The target is the mitochondrial single-stranded DNA-binding protein RIM1 from Wickerhamomyces.

Target sequence: MLRSSVFSGLRTSARSFSSSPVSRASSYASTTFIGRVGQDLQETEASSGRKYLRYNIAVQQRKDLPVNWFPIMVFNEQQVSFMTQYIKKGAMVHVEALPEAQTLEGEDGSRQFRVSFIQKSVNLLSNPNSSEGAQ

Starting minibinder sequence: DAYEDVIEFIMDEAGLSREELLEKLERIFEDYEEDVQYYINTFGMSRDEALQRLAIKAFIFPPDELISLLQQ

Here is the predicted structure of the unmutated complex.
């Protein structure tokens, strides 16, 4: 019961990995973003009273190309407080995040791959108005 | 670290200590033993680390389902 469709995309059992690892070294993935905050930041209060934040970082390689959007989740309350107080929509930020990949299965057996990003750190590089620019 | 921030969030939402969380995760993920062993054998995690890693993955997808099961 607990295992059926409740946690779809959690299983790795469809793939039996080789039992011959070259080493027991830890694997690691990290993502660095230098981009612009895509929205006004609003904290969300969980039922426990704990605050968290979801936002998007906009990355554009050239003005004439589409913007790439990356969804970021923030569970560190100090970072939530800092970001909601000091970081405006359009601010340039340096963010490090841990990617979390999932394969979701629909009720019809279809599969969808999703990657989310858990924020590890954030640094404000500039705000779009006078507060961080030459002011 | 960022994974620990998520685990602390889960503990606060469920109203659990870490020991209580780990106990419940054993029950919630009882049918995921192959996945737990994959994390242990492939990445050198402790069993507690593997269970918490699975909890993070389950939480990020639809958080309400994991929290609900933890509060039973």
């Amino acid at each position: 019961m607990l295992r059926s469709s409740v946690f779809s995309g959690l299983r790795t059992s469809a793939r039996s990995f080789s039992s011959s690892p070259v080493s027991r070294a830890s694997s690691y993935a990290s993502t660095t973003f230098i981009g612009r905050v895509g929205q006004d930041l609003q904290e969300t209060e969980a039922s426990s009273g704990r605050k968290y934040l979801r936002y998007n970082i906009a990355v554009q390689q050239r003005k004439d190309l589409p913007v790439n959007w990356f969804p970021i989740m923030v569970f560190n309350e100090q970072q939530v407080s800092f970001m909601t107080q000091y970081i405006k929509k359009g601010a340039m930020v340096h963010v490090e995040a841990l990617p979390e990949a999932q394969t979701l299965e629909g009720e019809d057996g279809s599969r969808q791959f999703r990657v989310s990003f858990i924020q590890k750190s954030v640094n404000l590089l500039s705000n779009p108005n006078s507060s961080e620019g030459a002011q | 670290d960022a994974y620990e921030d998520v685990i602390e969030f889960i503990m606060d939402e469920a109203g659990l200590s870490r020991e209580e969380l780990l106990e419940k995760l054993e029950r919630i993920f009882e049918d995921y033993e192959e996945d737990v062993q994959y994390y242990i054998n492939t990445f050198g995690m402790s069993r507690d680390e593997a269970l918490q890693r699975l909890a993070i993955k389950a939480f990020i997808f639809p958080p309400d389902e994991l929290i609900s099961l933890l509060q039973q």

All the structures and effects described here are computed predictions, assessed at the binding interface, and none has been measured.

The first trial makes the edit F59Y, and this variant is predicted to engage the target less strongly than the starting design, which remains the template. In the binder's fourth helix, Phe59 rests against target Phe75. Tyrosine keeps that contact but adds a hydroxyl, which may be unwelcome in a nonpolar setting. Farther away, binder Glu13 loses its hydrogen bonds to the backbone of target Ser47 and Ser48, so the cost may be partly indirect.

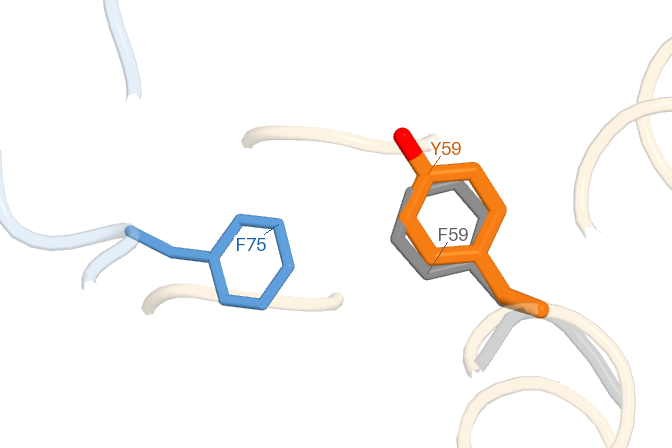
F59Y beside target Phe75, with the old side chain in gray, the new one in orange and the target in blue. Only one of the repeated predictions is pictured each time, with dashes for its possible hydrogen bonds; the text goes by what most predictions agree on, which may be fewer bonds.

After P62Y, the predicted affinity for the target is higher. Pro62, in the loop following the binder's fourth helix, only grazes target Val6, whereas tyrosine reaches both Phe7 and Leu104 of the target. Its neighbor, binder Phe61, also gains contact with target Glu100 and Ala101. The large ring probably covers hydrophobic surface that proline leaves unused. This variant becomes the template.

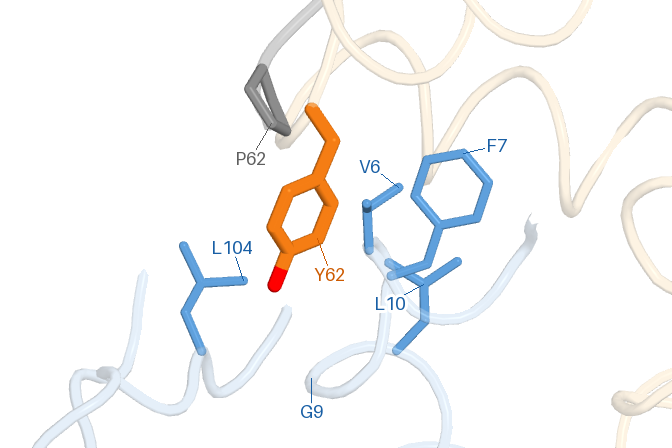
P62Y with target Val6, Phe7, Gly9, Leu10 and Leu104.

If I60L and E65S are made together, the binder is expected to bind about equally well, and the template stays. Leucine at binder position 60 keeps isoleucine's contacts with target Met73, Glu100 and Ile118, while trading Phe75 for Ser116. In the fifth helix, the short Ser65 only brushes target Val6, against which glutamate lies more fully. Both edits may be tolerated, or their effects may cancel.

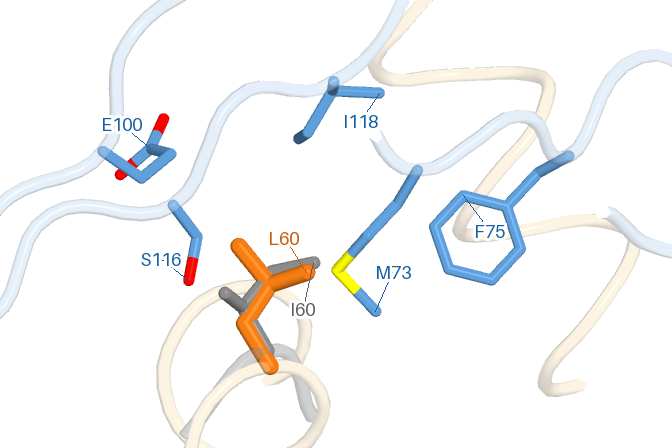
I60L with target Met73, Phe75, Glu100, Ser116 and Ile118.

R27M appears to have essentially no effect on predicted binding. Arg27, in the binder's second helix, has no lasting contact with the target, while methionine reaches target Leu2. This hydrophobic contact at the very tip of the target chain seems to add little, and the edit is not kept.

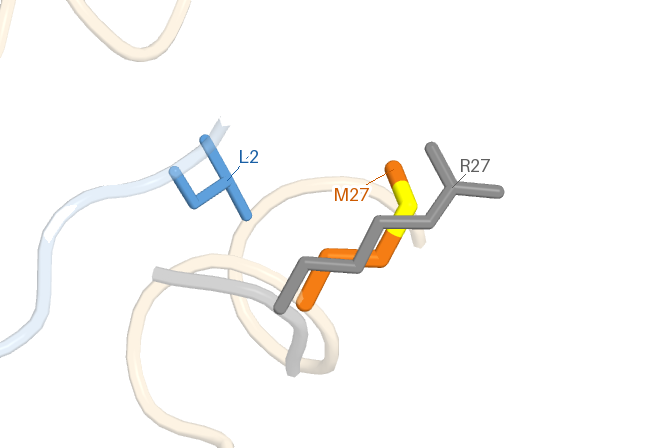
R27M beside target Leu2.

The variant carrying E13Y and I56V is predicted to engage the target less strongly than the template and is set aside. Glu13, in the binder's first helix, hydrogen bonds to the backbone and side chains of target Ser47 and Ser48. Tyrosine gives up these bonds and retains only the contact with target Ala46. Binder position 56 just skims target Ile118 as either isoleucine or valine. The lost bonds are the likelier cause, though the pairing leaves this unproven.

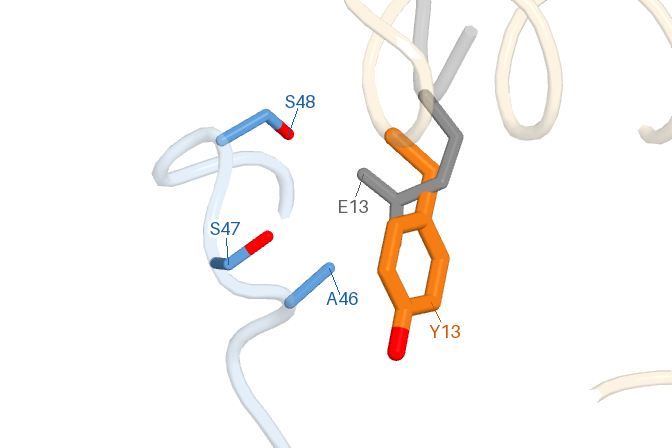
E13Y with target Ala46, Ser47 and Ser48.

After D5P and Y62H, the computed affinity is lower, so neither carries forward. Proline at binder position 5 still touches target Phe75 and Asn76, but it cannot make aspartate's hydrogen bond to Asn76. His62 keeps target Phe7 and bonds to the backbone of Ser8, yet loses tyrosine's contact with Leu104. Each edit surrenders something, and their shares cannot be separated.

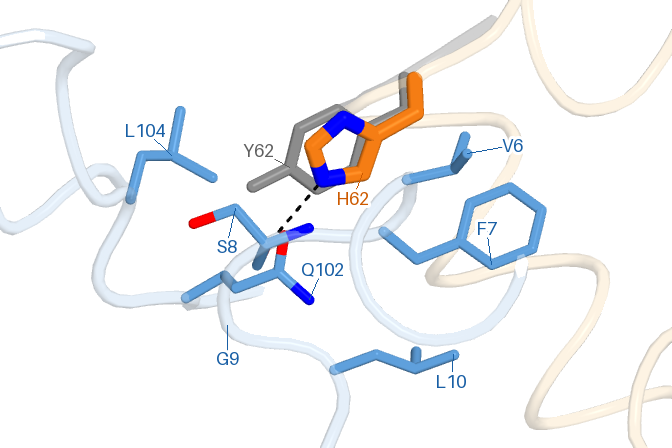
Y62H with target Val6, Phe7, Ser8, Gly9, Leu10, Gln102 and Leu104.

If E13W and D35K are made, the binder is expected to bind far worse, and the template stands. Tryptophan lies against target Ala46 and Ser48 and bonds to Ser47, but it loses glutamate's hold on the loop's backbone. As with tyrosine, a bulky ring seems a poor substitute for a carboxylate here. In the third helix, binder Asp35 only lightly touches target Leu10 and Arg11, but switching it to lysine puts positive charge near that arginine and may add to the damage.

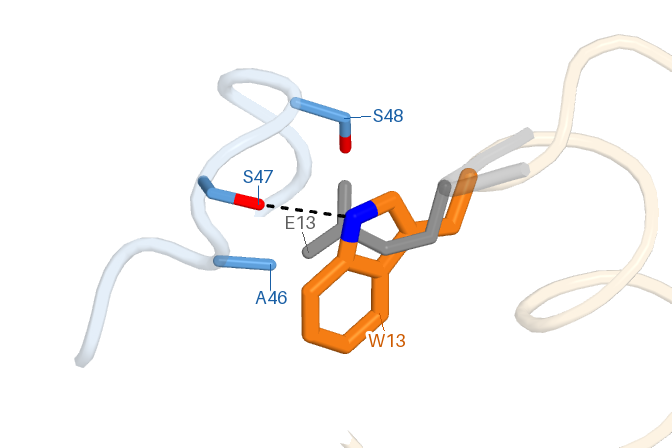
E13W with target Ala46, Ser47 and Ser48.

G44D appears to leave predicted binding about where it is. This position lies in the loop after the binder's third helix, and neither glycine nor aspartate stays in touch with the target. The added charge finds no partner, and the template keeps its glycine.

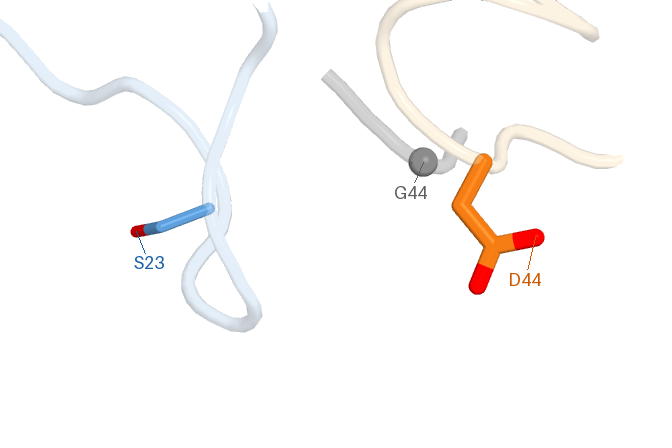
G44D with target Ser23.

The F43E variant is predicted to engage the target more strongly than the template does. At the end of the binder's third helix, Phe43 simply leans on target Ser27. Glutamate touches Ser26 as well and hydrogen bonds to both the backbone and the hydroxyl of Ser27. A serine-rich loop offers hydrogen-bond donors but little greasy surface, which plausibly explains the preference for a carboxylate. The template now carries Glu43 along with Tyr62.

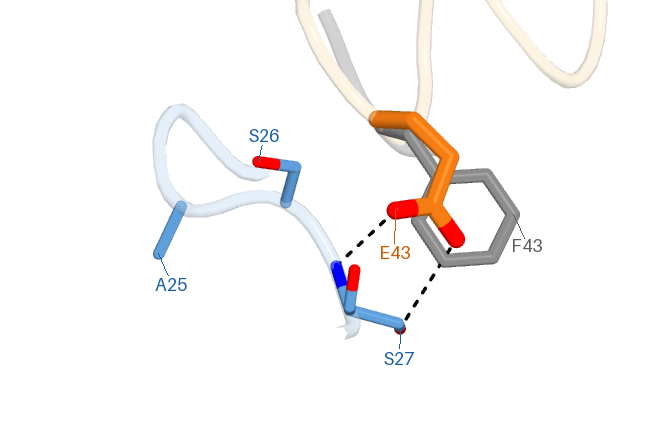
F43E with target Ala25, Ser26 and Ser27.

After F29G and L66R, the predicted affinity is much lower, and both are discarded. Binder Phe29 and Leu66, from the second and fifth helices, each press on target Phe7, and neither replacement keeps a stable contact with the target. Together the edits strip hydrophobic cover from that ring. Glycine also tends to destabilize a helix, so the binder's own fold may suffer.

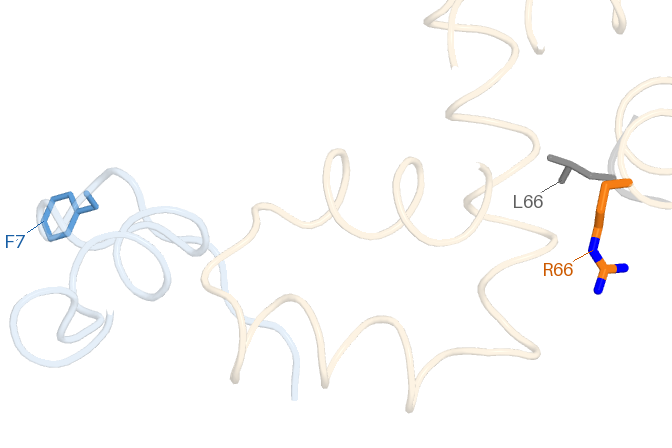
L66R beside target Phe7.

If Y32D and T42N are made, the binder is expected to bind better. Tyr32, in the loop after the binder's second helix, touches target Ser4, Phe7, Leu10 and Arg11 and bonds to the backbone of Ser4 and Phe7. Aspartate merely grazes Arg11. Binder position 42 is marginal before and after, with asparagine just reaching target Ala25. Elsewhere, binder Phe61 gains target Ser116, while binder Lys57 loses its salt bridge to target Glu100. The contacts do not explain the gain, and neither edit can be credited alone. Both enter the template.

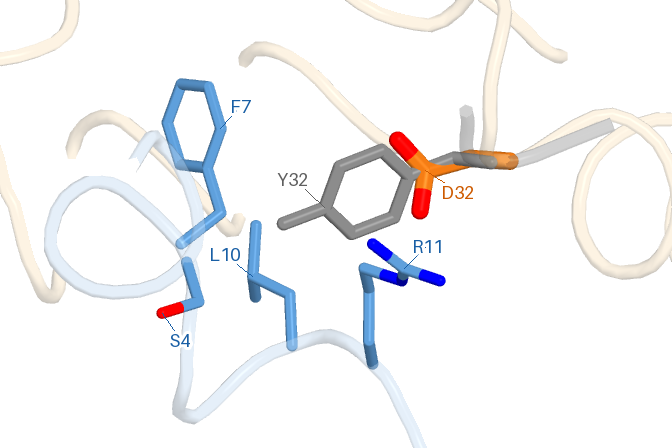
Y32D with target Ser4, Phe7, Leu10 and Arg11.

R53Y appears to impair predicted binding severely and is dropped. From the binder's fourth helix, Arg53 forms a salt bridge with Glu100 on a target strand. Tyrosine still touches and hydrogen bonds to Glu100, but it offers no counter-charge, suggesting that the charge is what matters here. Binder Glu43 also loses its hold on target Ser27, which may deepen the loss.

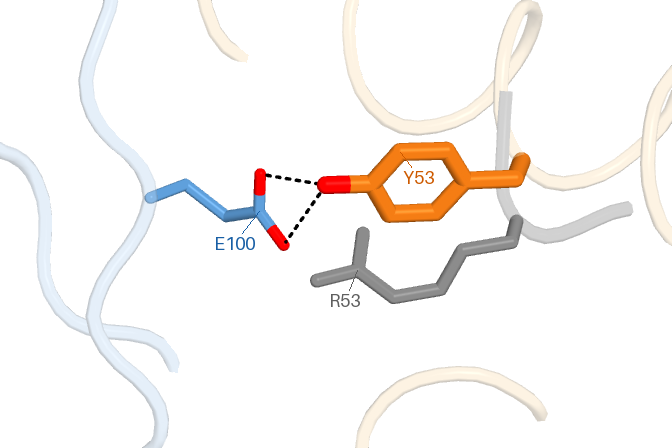
R53Y beside target Glu100.

The E34Q variant is predicted to engage the target about as strongly as the template, which is retained. Glu34, in the binder's third helix, lies against target Arg15 without forming a salt bridge, and glutamine lets that contact lapse. An acid near an arginine can look important, but this one seems dispensable.

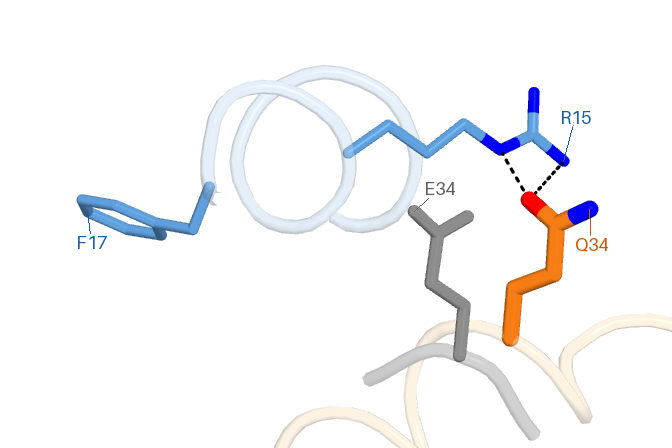
E34Q with target Arg15 and Phe17.

After F9L and K57E, the computed affinity is far lower, and the template is unchanged. Phe9, in the binder's first helix, spans target Ala46, Arg50, Tyr52 and Phe75, and the smaller leucine no longer reaches Ala46. Binder Lys57 touches target Leu10 and hydrogen bonds to Gln102 and the backbone of Ala101. Glutamate instead forms salt bridges with target Arg11 and Arg15, while bringing its negative charge close to target Glu100. Binder Phe61 also loses target Leu104 and Ser116. Repulsion and poorer packing could both contribute, and the new salt bridges do not make up the difference.

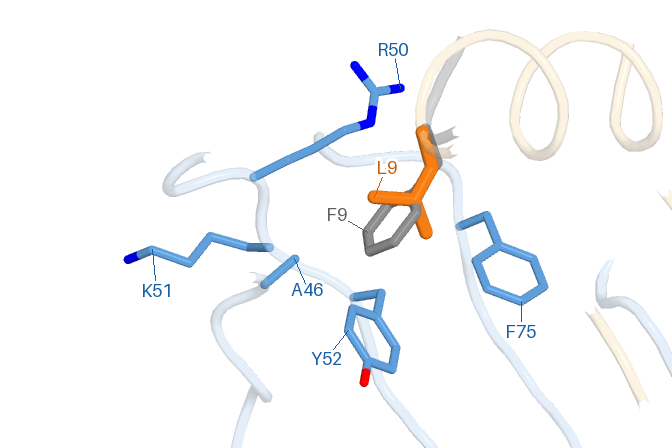
F9L with target Ala46, Arg50, Lys51, Tyr52 and Phe75.

If E8P is made, the binder is expected to bind far worse, so Glu8 stays. Both residues make only glancing contact with target Arg50, and direct contacts therefore explain little. Proline lacks a backbone amide hydrogen and probably distorts the binder's first helix, which presents Asp5, Val6, Phe9 and Glu13 to the target.

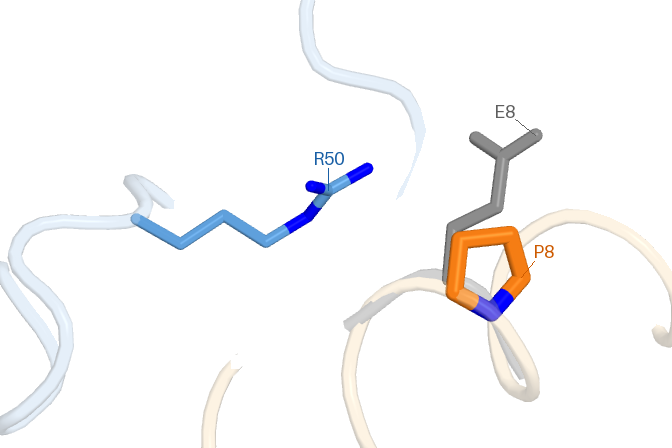
E8P beside target Arg50.

F9Q appears to impair predicted binding and is not adopted. Glutamine hydrogen bonds to target Arg50 and still touches Phe75, but it loses Ala46 and Tyr52. Nearby, binder Asp12 loses its salt bridge to Arg50, and binder Glu13 its bonds to target Ser47. A polar side chain seems unable to replace the ring's broad packing, which may also help position these neighbors.

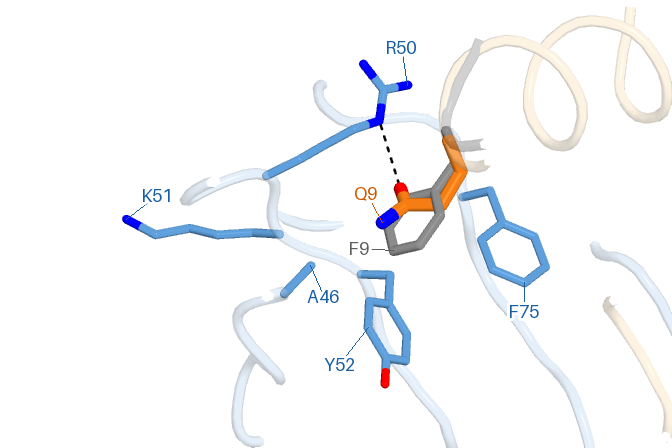
F9Q with target Ala46, Arg50, Lys51, Tyr52 and Phe75.

The D31Q variant is predicted to engage the target about as strongly as the template. In the loop after the binder's second helix, Asp31 only skims target Arg3 and Arg11, and glutamine skims Arg11 alone. With no salt bridge to lose, removing the charge seems to cost little. The template keeps Asp31.

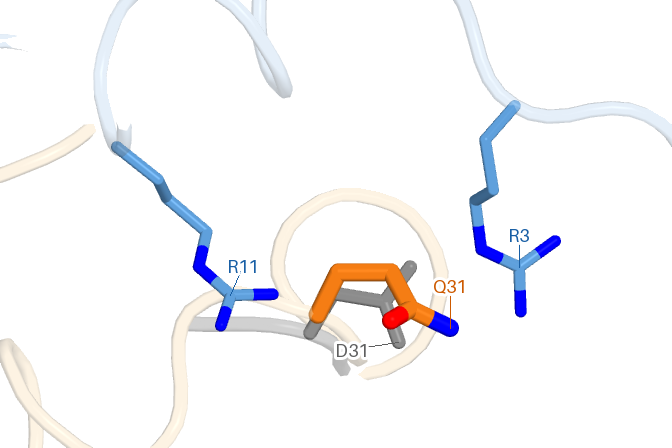
D31Q with target Arg3 and Arg11.

After F9I, the predicted affinity is lower, and Phe9 stays. Isoleucine keeps target Arg50, Tyr52 and Phe75 but misses Ala46, and binder Glu13 loses its bonds to target Ser48. Leucine and glutamine also fall short of Ala46. Hydrophobicity alone thus seems insufficient here, and the site probably needs the reach and flat face of the ring.

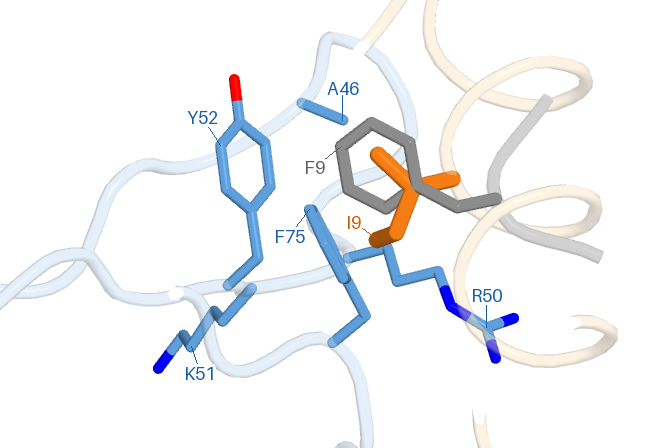
F9I with target Ala46, Arg50, Lys51, Tyr52 and Phe75.

The best design overall carries Y32D, T42N, F43E and P62Y. It is predicted to bind far better than the starting design, with a confidently modelled interface.

Final sequence: DAYEDVIEFIMDEAGLSREELLEKLERIFEDDEEDVQYYINNEGMSRDEALQRLAIKAFIFYPDELISLLQQ

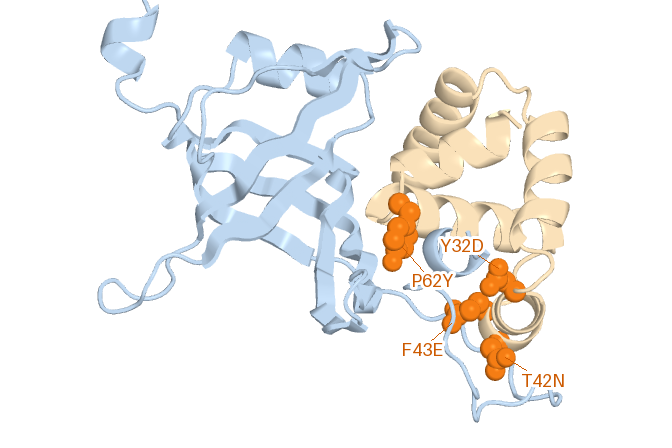
The whole final complex, with the target in pale blue, the binder in pale orange and the side chains that differ from the start as orange spheres.

Against this target, the predictions favor large nonpolar side chains over its hydrophobic patches. Binder position 9 does best with phenylalanine spanning target Ala46, Arg50, Tyr52 and Phe75, and position 59 prefers phenylalanine to tyrosine beside Phe75. Binder Tyr62 covers target Leu104 alongside Phe61, while Ile60 sits on target Met73 and Ile118. Binder Phe29 and Leu66 enclose target Phe7, though their value is tested only as a pair.

At the polar sites, the predictions favor matched partners: glutamate at binder position 43 for target Ser27, and arginine at 53 for target Glu100. Paired edits also point, less firmly, to glutamate at 13 for target Ser47 and Ser48, and to lysine at 57 beside Ala101 and Gln102. Binder positions 27, 31, 34 and 44 tolerate the substitutions tried. The changes to avoid are proline within the first helix, smaller side chains at position 9, aromatic rings in place of the carboxylates that bind the serine loops, less hydrophobic cover on target Phe7, and loss or reversal of positive charge near target Glu100.